# Mutating a minibinder against a SiaB family protein kinase

The target was a SiaB family protein kinase from Enterobacterales, possibly a single domain of it.

Target sequence: MMPDIKYTEFFSPSHQHDITLYYVGYFSQNIISSLAETMRLQLEKKQLPAGIRRRLFSTFVEMVQNITRYSAAQLTAFDHPIEVRHGSVCLGYENGKYFLLCANPVSPDDVEKLRGRLEPLRGMTLDEIRLAYKVSLRDETPSSSKGADMGLLTVARDASEPLQFTFRADASTGLSTFYLKAII

Starting binder: MEISLRVIKPEDPKEPIGLLVTVPHELFDEDTRRFIEELQRFIRRMRYEDAREVAMYGFMLFLAKKLGAPEEEREEIRRRFERALRRALRRR

Co-folded model of the target and the binder:
Amino acid sequence: MMPDIKYTEFFSPSHQHDITLYYVGYFSQNIISSLAETMRLQLEKKQLPAGIRRRLFSTFVEMVQNITRYSAAQLTAFDHPIEVRHGSVCLGYENGKYFLLCANPVSPDDVEKLRGRLEPLRGMTLDEIRLAYKVSLRDETPSSSKGADMGLLTVARDASEPLQFTFRADASTGLSTFYLKAII
Amino acid sequence: MEISLRVIKPEDPKEPIGLLVTVPHELFDEDTRRFIEELQRFIRRMRYEDAREVAMYGFMLFLAKKLGAPEEEREEIRRRFERALRRALRRR
């Protein structure tokens, strides 16, 4: 049985003060580039070990790309197709570690796809995840889903704890909100 | 401790405006997150300069209420917010 989780229930109580970076909006390539640059500068200011900075940055990129793949909230331009997708990404700090938390609406079909990709990772050790990543990297079979699979494996490989995820149904829209948290 | 709000303008003016917020962890609870999300939806198709002003005063008013600022201070911020909003709707 999965507990009913609100967005802020992903945050533990904390006595530490740190800046939370939170973006909400649509994700275009220009916006993604601007957010990536902002993230890079913030991480440099914090004087974190280089390995942690790299994992935070790569995890940010993968999780934002996941929003562009799965968000059910998209817009098209009136006079030409512009596909942008709505979501949020949060950089936070708790219990001595940084975390990234994404949220976006997803269709019922995508709930099942995401669950199918994420549930197996819950039962895997870091060594098993690393092996799965290496096996998937060597697989030369073309697949429209391979990039999405590799992205989630990268997030799981670089996290210091198992990925946390849940889906919260939104009766007003008929969609679910997908939450994904990676602790680095 | 630093608090900032940036209205992010896309290169293509047909794309919606986004919000980037920096706040101390203790201020980023569910009410604050929900307010920021609703604020983004509210301003997303405004002209950039109007969105900046409306978002700034809207967030300032929210924070003033959340932090228990004196009613007189909150009312001054509300007047500025309402003026910014009227300008934004006229220019639409």

All structures and binding changes described here were computed predictions, not measurements.

## Loop and helix contacts

Round 1 tested P16D/E30I. The binder's loop residue Pro16 had rested against target Tyr26 and Leu75, while Glu30, in its first helix, hydrogen-bonded to the backbone of target Thr8. Given these mutations, the binder was predicted to bind far worse. The pose shifted, Asp16 only grazed the patch that proline had covered, and Ile30 found no lasting partner. A carboxylate probably suited that nonpolar patch poorly, though either mutation could have been responsible.

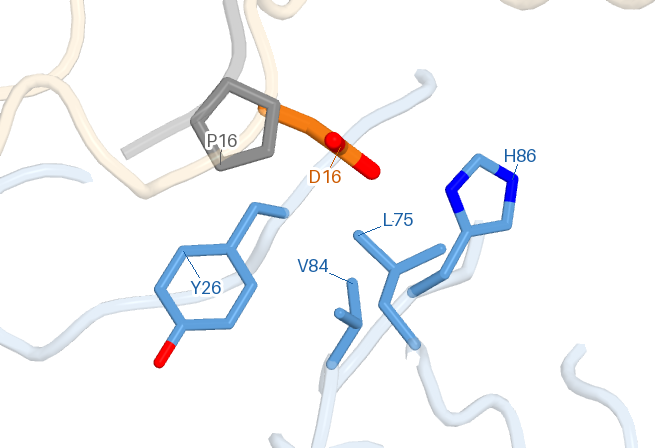
P16D near target Tyr26, Leu75, Val84 and His86, with the old side chain gray, the new one orange and target residues blue. Here and below, any dashes link polar atoms that lie close in one sampled model; only those that persist from model to model count as bonds in the text.

Round 2 tried K14D/Q40N. The binder's loop residue Lys14 had formed a salt bridge with target Asp79 and leaned on His80. Its helical Gln40 had lain over target Val24 and Gly25 and hydrogen-bonded to His86. The modelled association was strongly disfavored relative to the current lead, still the starting design. Charge reversal removed the salt bridge, and Asn40 kept only Val24, apparently too short to reach His86.

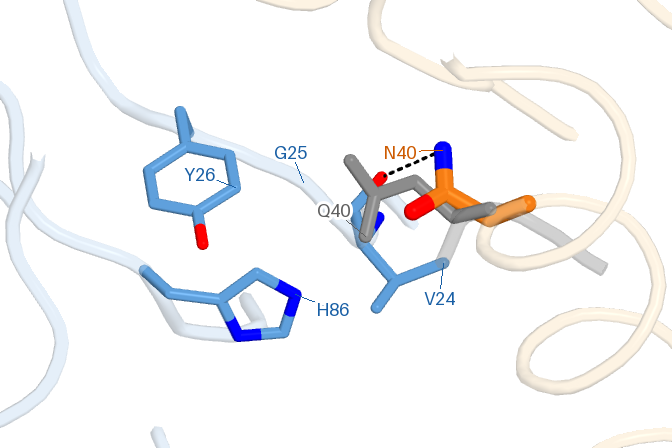
Q40N beside target Val24, Gly25, Tyr26 and His86.

Round 3 introduced I8V/E26D. Ile8, on the binder's first strand, had touched target Tyr23 and Ile31, and its loop residue Glu26 had hydrogen-bonded to target His17. Following these mutations, predicted binding was about as strong as before, and neither was kept. Val8 retained both partners, while Asp26 had none, suggesting that the His17 bond mattered little.

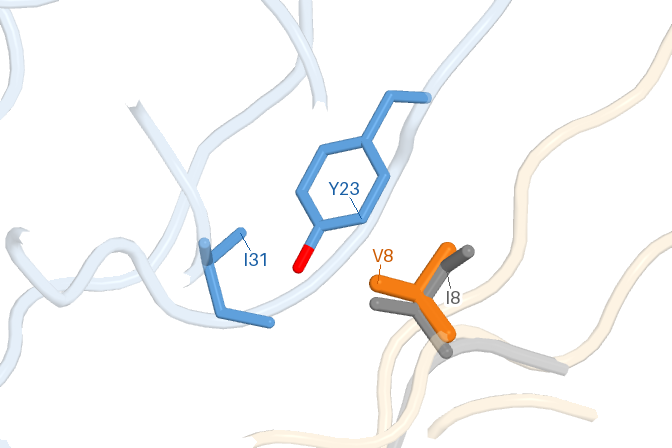
I8V beside target Tyr23 and Ile31.

## The paired strand and its flanks

Round 4 combined H25G/R33I. His25, just past the binder's second strand, had contacted target Phe11 and made a backbone hydrogen bond with Asp18. The binder's helical Arg33 had lain against target Tyr7 and Tyr22. The pair appeared favorable to predicted binding, and this variant became the current lead. Gly25 only brushed Asp18, Ile33 kept Tyr7, and binder Glu37 gained a hydrogen bond to target Tyr22. Glycine may have eased the turn out of the strand, or removing arginine may have opened access to Tyr22.

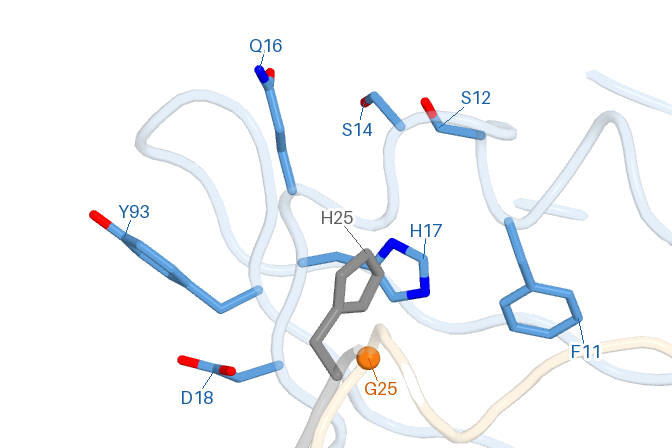
H25G among target Phe11, Ser12, Ser14, Gln16, His17, Asp18 and Tyr93.

Round 5 examined R6L/V23M on the binder's two strands, where Arg6 had only grazed target Thr38 and Val23 target Ile19. The computed result was a loss relative to the current lead. Leu6 made no persistent contact, while Met23 formed a backbone hydrogen bond with Ile19. Elsewhere, binder Leu20 lost target Leu35 and binder Glu37 lost target Tyr22. Those losses may have outweighed the new bonds, including ones from binder Glu30 to the target backbone.

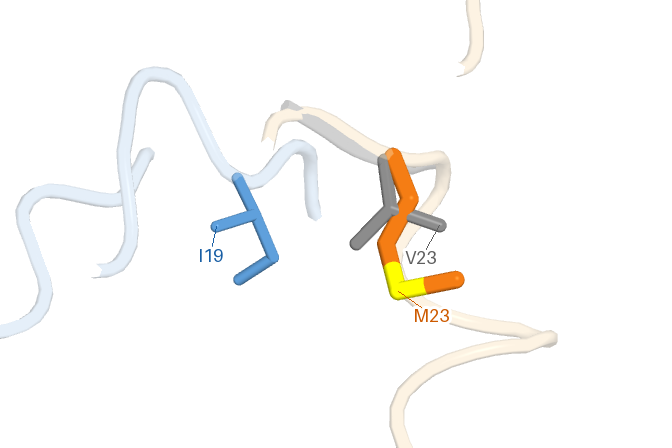
V23M next to target Ile19.

Round 6 paired G25E/Q40K. Binder Gly25 had sat lightly against target Asp18, and binder Gln40 still met target Val24, Gly25 and His86. With these mutations, affinity was expected to fall sharply. No reliable pose emerged, so contacts could not explain the result. Possibly the turn disfavored a side chain, or lysine could not replace glutamine's neutral amide.

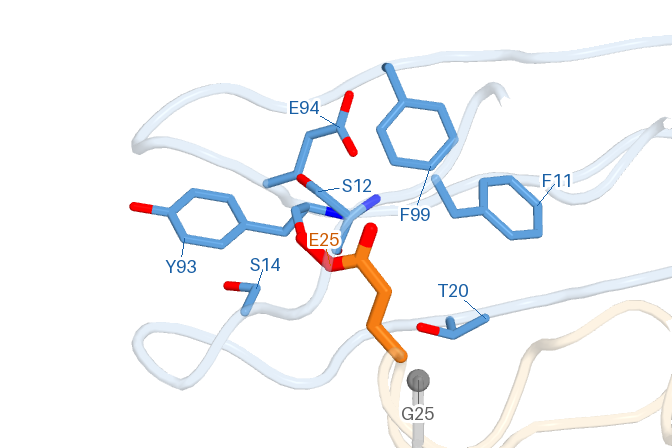
G25E with target Phe11, Ser12, Ser14, Thr20, Tyr93, Glu94 and Phe99.

## The helix face and adjoining loops

Round 7 made I33V/R44Q in the binder's first helix. Ile33 had touched target Tyr7, and Arg44 had hydrogen-bonded to target Tyr26. This binder was predicted to bind worse than the current lead. The pose moved, with Val33 still on Tyr7 but Gln44 against target Phe78. Losing arginine's long reach to Tyr26 was a plausible cause, though not an isolated one.

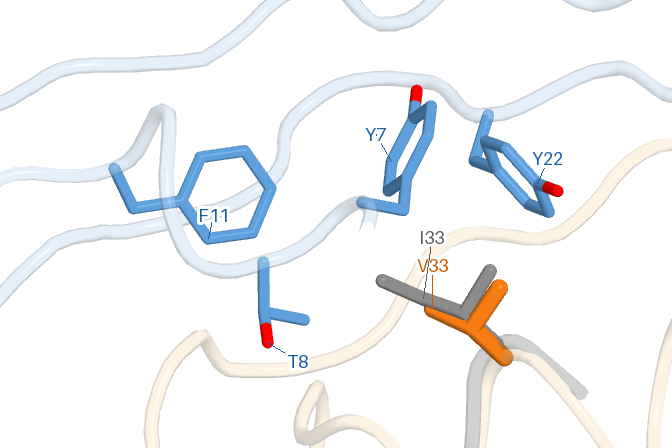
I33V near target Tyr7, Thr8, Phe11 and Tyr22.

Round 8 tested F28I/Q40F. The binder's loop residue Phe28 had nestled against target Phe11, Tyr22 and Cys90, while binder Gln40 bridged target Val24, Gly25 and His86. The predicted association was heavily disfavored relative to the current lead. Ile28 reached only target Thr20, and Phe40 covered glutamine's partners without the hydrogen bond. Both sites had probably lost something specific: aromatic packing at one and a polar bond at the other.

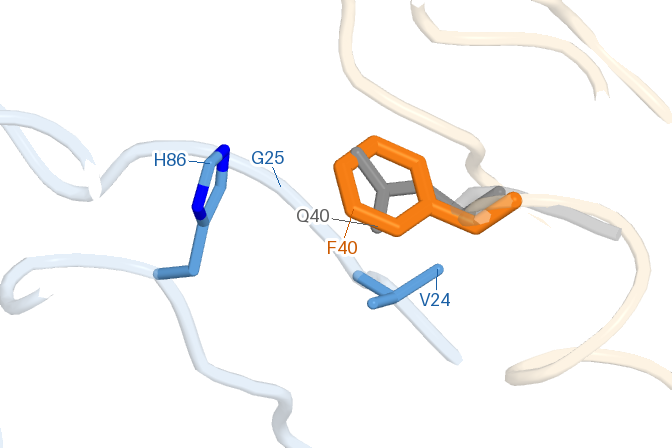
Q40F with target Val24, Gly25 and His86, the old binder laid onto the new pose.

Round 9 tried E15V/E26L in the binder's loops. Glu15 had hydrogen-bonded to target Ser28, and Glu26 had sat near the like-charged target Asp18. Following these mutations, modelled binding was about as strong as before, and the current lead stayed. Val15 met target Val84, and Leu26 met target His15. New packing and relief from repulsion may have balanced the lost hydrogen bond.

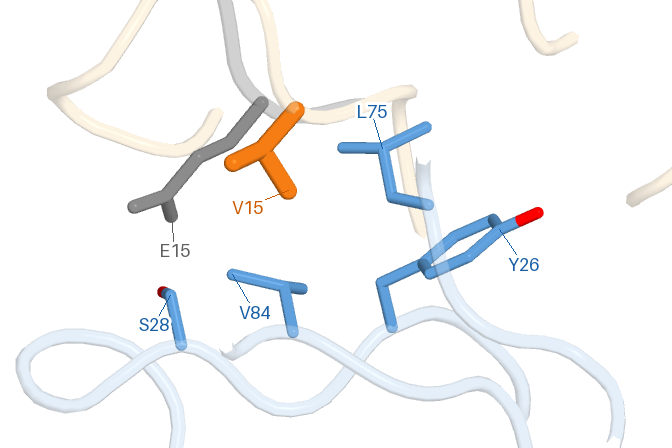
E15V near target Tyr26, Ser28, Leu75 and Val84.

Round 10 introduced K14F/D29P, also in binder loops. In the current lead, Lys14 only skimmed target Leu75, and Asp29 had no regular partner. The pair appeared highly unfavorable to predicted binding. Phe14 settled on target His80, Pro29 grazed target Thr8, and binder Pro10 lost target Ile31. These modest changes did not explain so large a drop, though proline might have strained the entry to the helix.

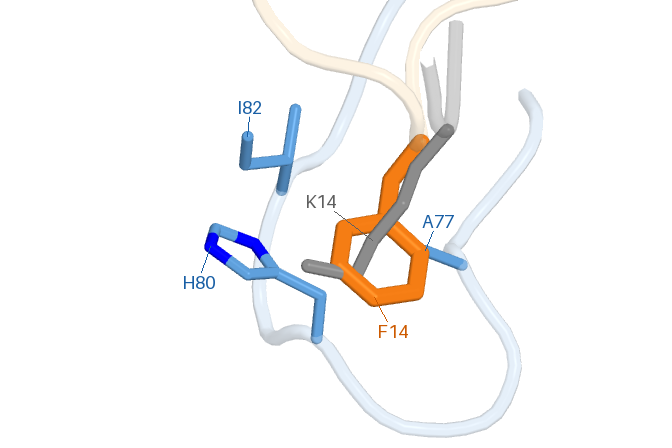
K14F beside target Ala77, His80 and Ile82.

## Around target Phe11 and Tyr22

Round 11 examined G25L/F28V. Binder Gly25 had lightly touched target Asp18, and binder Phe28 had lain against target Phe11, Tyr22 and Cys90. The computed result was a large loss relative to the current lead. Leu25 reached target Phe11 and His17, but Val28 kept only Phe11, and binder Glu37 lost its bond to Tyr22. Leucine's added contacts apparently could not replace the ring, and its bulk may itself have hindered the turn.

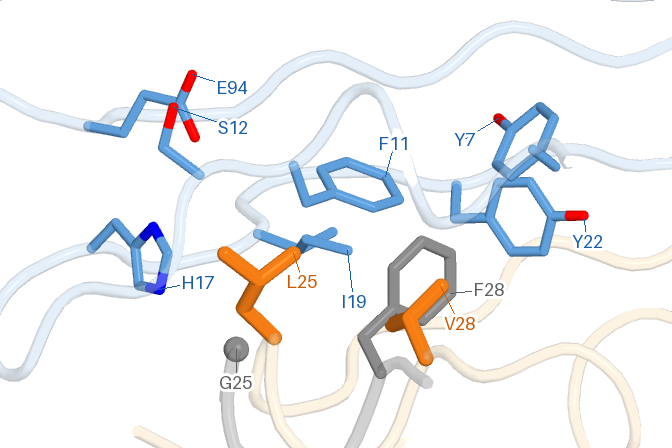
F28V and G25L among target Tyr7, Phe11, Ser12, His17, Ile19, Tyr22 and Glu94.

Round 12 made E30V/I36P in the binder's first helix, where Glu30 had contacted target Thr8 and Ile36 target Tyr22. With these mutations, affinity was expected to decrease steeply. The complex could not be placed with confidence, leaving no contacts to interpret. Proline lacks the backbone NH that a helix needs, so disruption at position 36 was a likely contributor.

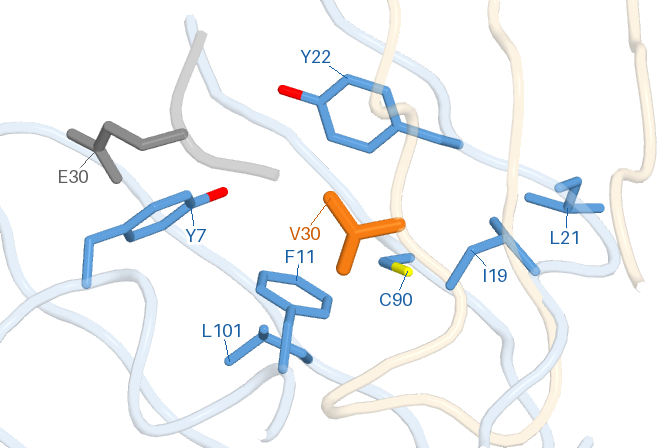
E30V, laid onto the earlier design's pose, with target Tyr7, Phe11, Ile19, Leu21, Tyr22, Cys90 and Leu101.

Round 13 combined V23A/F28M. Binder Val23 had brushed target Ile19, and binder Phe28 had spanned target Phe11, Tyr22 and Cys90. Given this pair, the binder was predicted to bind worse. Ala23 remained marginal, and Met28 held only Tyr22. Like isoleucine and valine, methionine seemed unable to cover the area of a phenyl ring, although alanine's weaker strand preference could also have contributed.

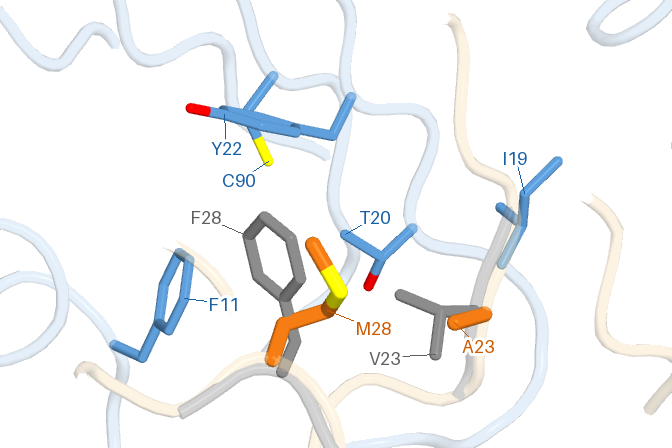
F28M and V23A near target Phe11, Ile19, Thr20, Tyr22 and Cys90.

## Along the strand edge

Round 14 tested L19F/V23L on the binder's second strand. Leu19 had made a backbone hydrogen bond with target Val24, and Val23 had slight contact with target Ile19. The modelled association was strongly disfavored relative to the current lead. Both new residues kept those contacts, but binder Pro10 lost target Ile31 and binder Leu20 lost target Leu35. The altered side chains may have disturbed neighboring packing, though the contacts did not explain the size of the loss.

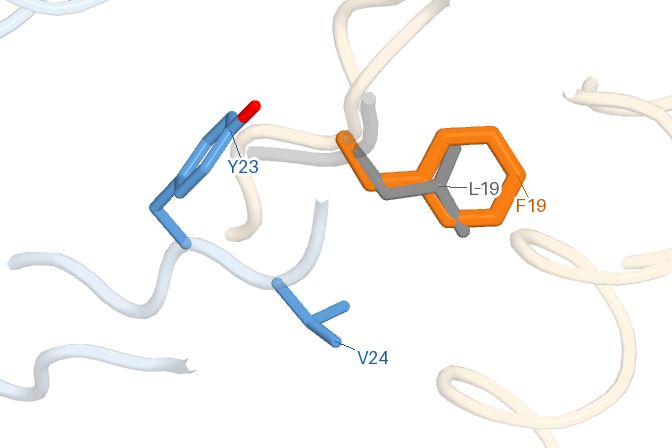
L19F beside target Tyr23 and Val24.

Round 15 paired V23I/E26Q. Binder Val23 had only just reached target Ile19, and binder Glu26 had lain close to the negative charge of target Asp18. Following these mutations, the binder was predicted to bind more strongly, and it became the current lead. Ile23 both packed against Ile19 and made a backbone hydrogen bond to it, while neutral Gln26 hydrogen-bonded to target Gln16. Isoleucine probably added reach while keeping valine's strand-friendly β-branching, which methionine, alanine and leucine lacked. Neither mutation was tested alone.

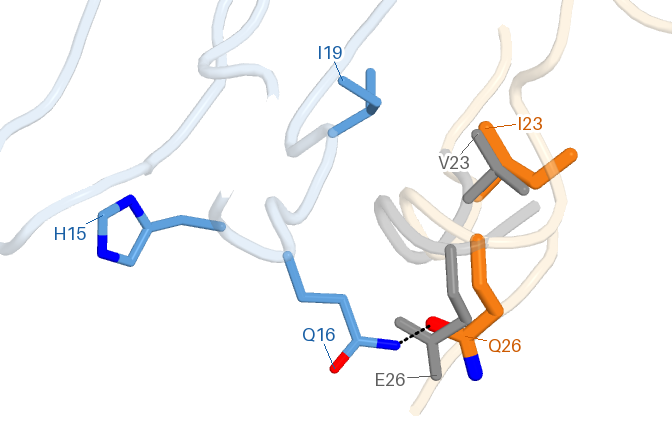
V23I and E26Q with target His15, Gln16 and Ile19.

## What the target wants from a binder

The best design was the round 15 variant, carrying V23I/H25G/E26Q/R33I. It was predicted to bind better than the start, with a confidently modelled interface.

Final binder: MEISLRVIKPEDPKEPIGLLVTIPGQLFDEDTIRFIEELQRFIRRMRYEDAREVAMYGFMLFLAKKLGAPEEEREEIRRRFERALRRALRRR

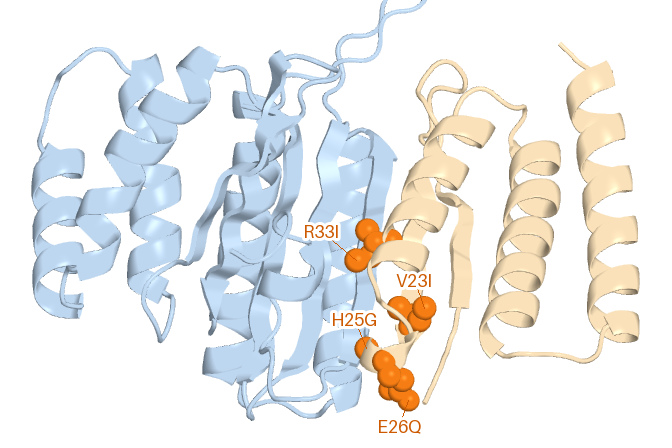
The final complex, with the target pale blue, the binder pale orange and side chains that differ from the start as orange spheres.

Because mutations came in pairs, preferences at single positions remained inferences. The predictions favored a binder strand paired with the target's own, with binder Leu19, Val21 and Ile23 bonding to the backbone of target Val24, Tyr22 and Ile19. They favored a β-branched residue at binder position 23, glycine at 25 and a neutral amide at 26, near target Asp18.

Around that strand, the preferred design kept the aromatic binder Phe28 against target Phe11, Ile19 and Tyr22, and binder Pro16 against target Tyr26 and Leu75. Its helix combined nonpolar Ile33 and Ile36 with long polar side chains: Glu37, Gln40 and Arg44 hydrogen-bonded to target Tyr22, His86 and Tyr26, respectively.

The predictions disfavored every variant that replaced binder Lys14, Phe28, Glu30 or Gln40, exchanged Gly25 for a larger residue, or put proline in or just before the first helix. Binder positions 8, 15 and 26 appeared more tolerant.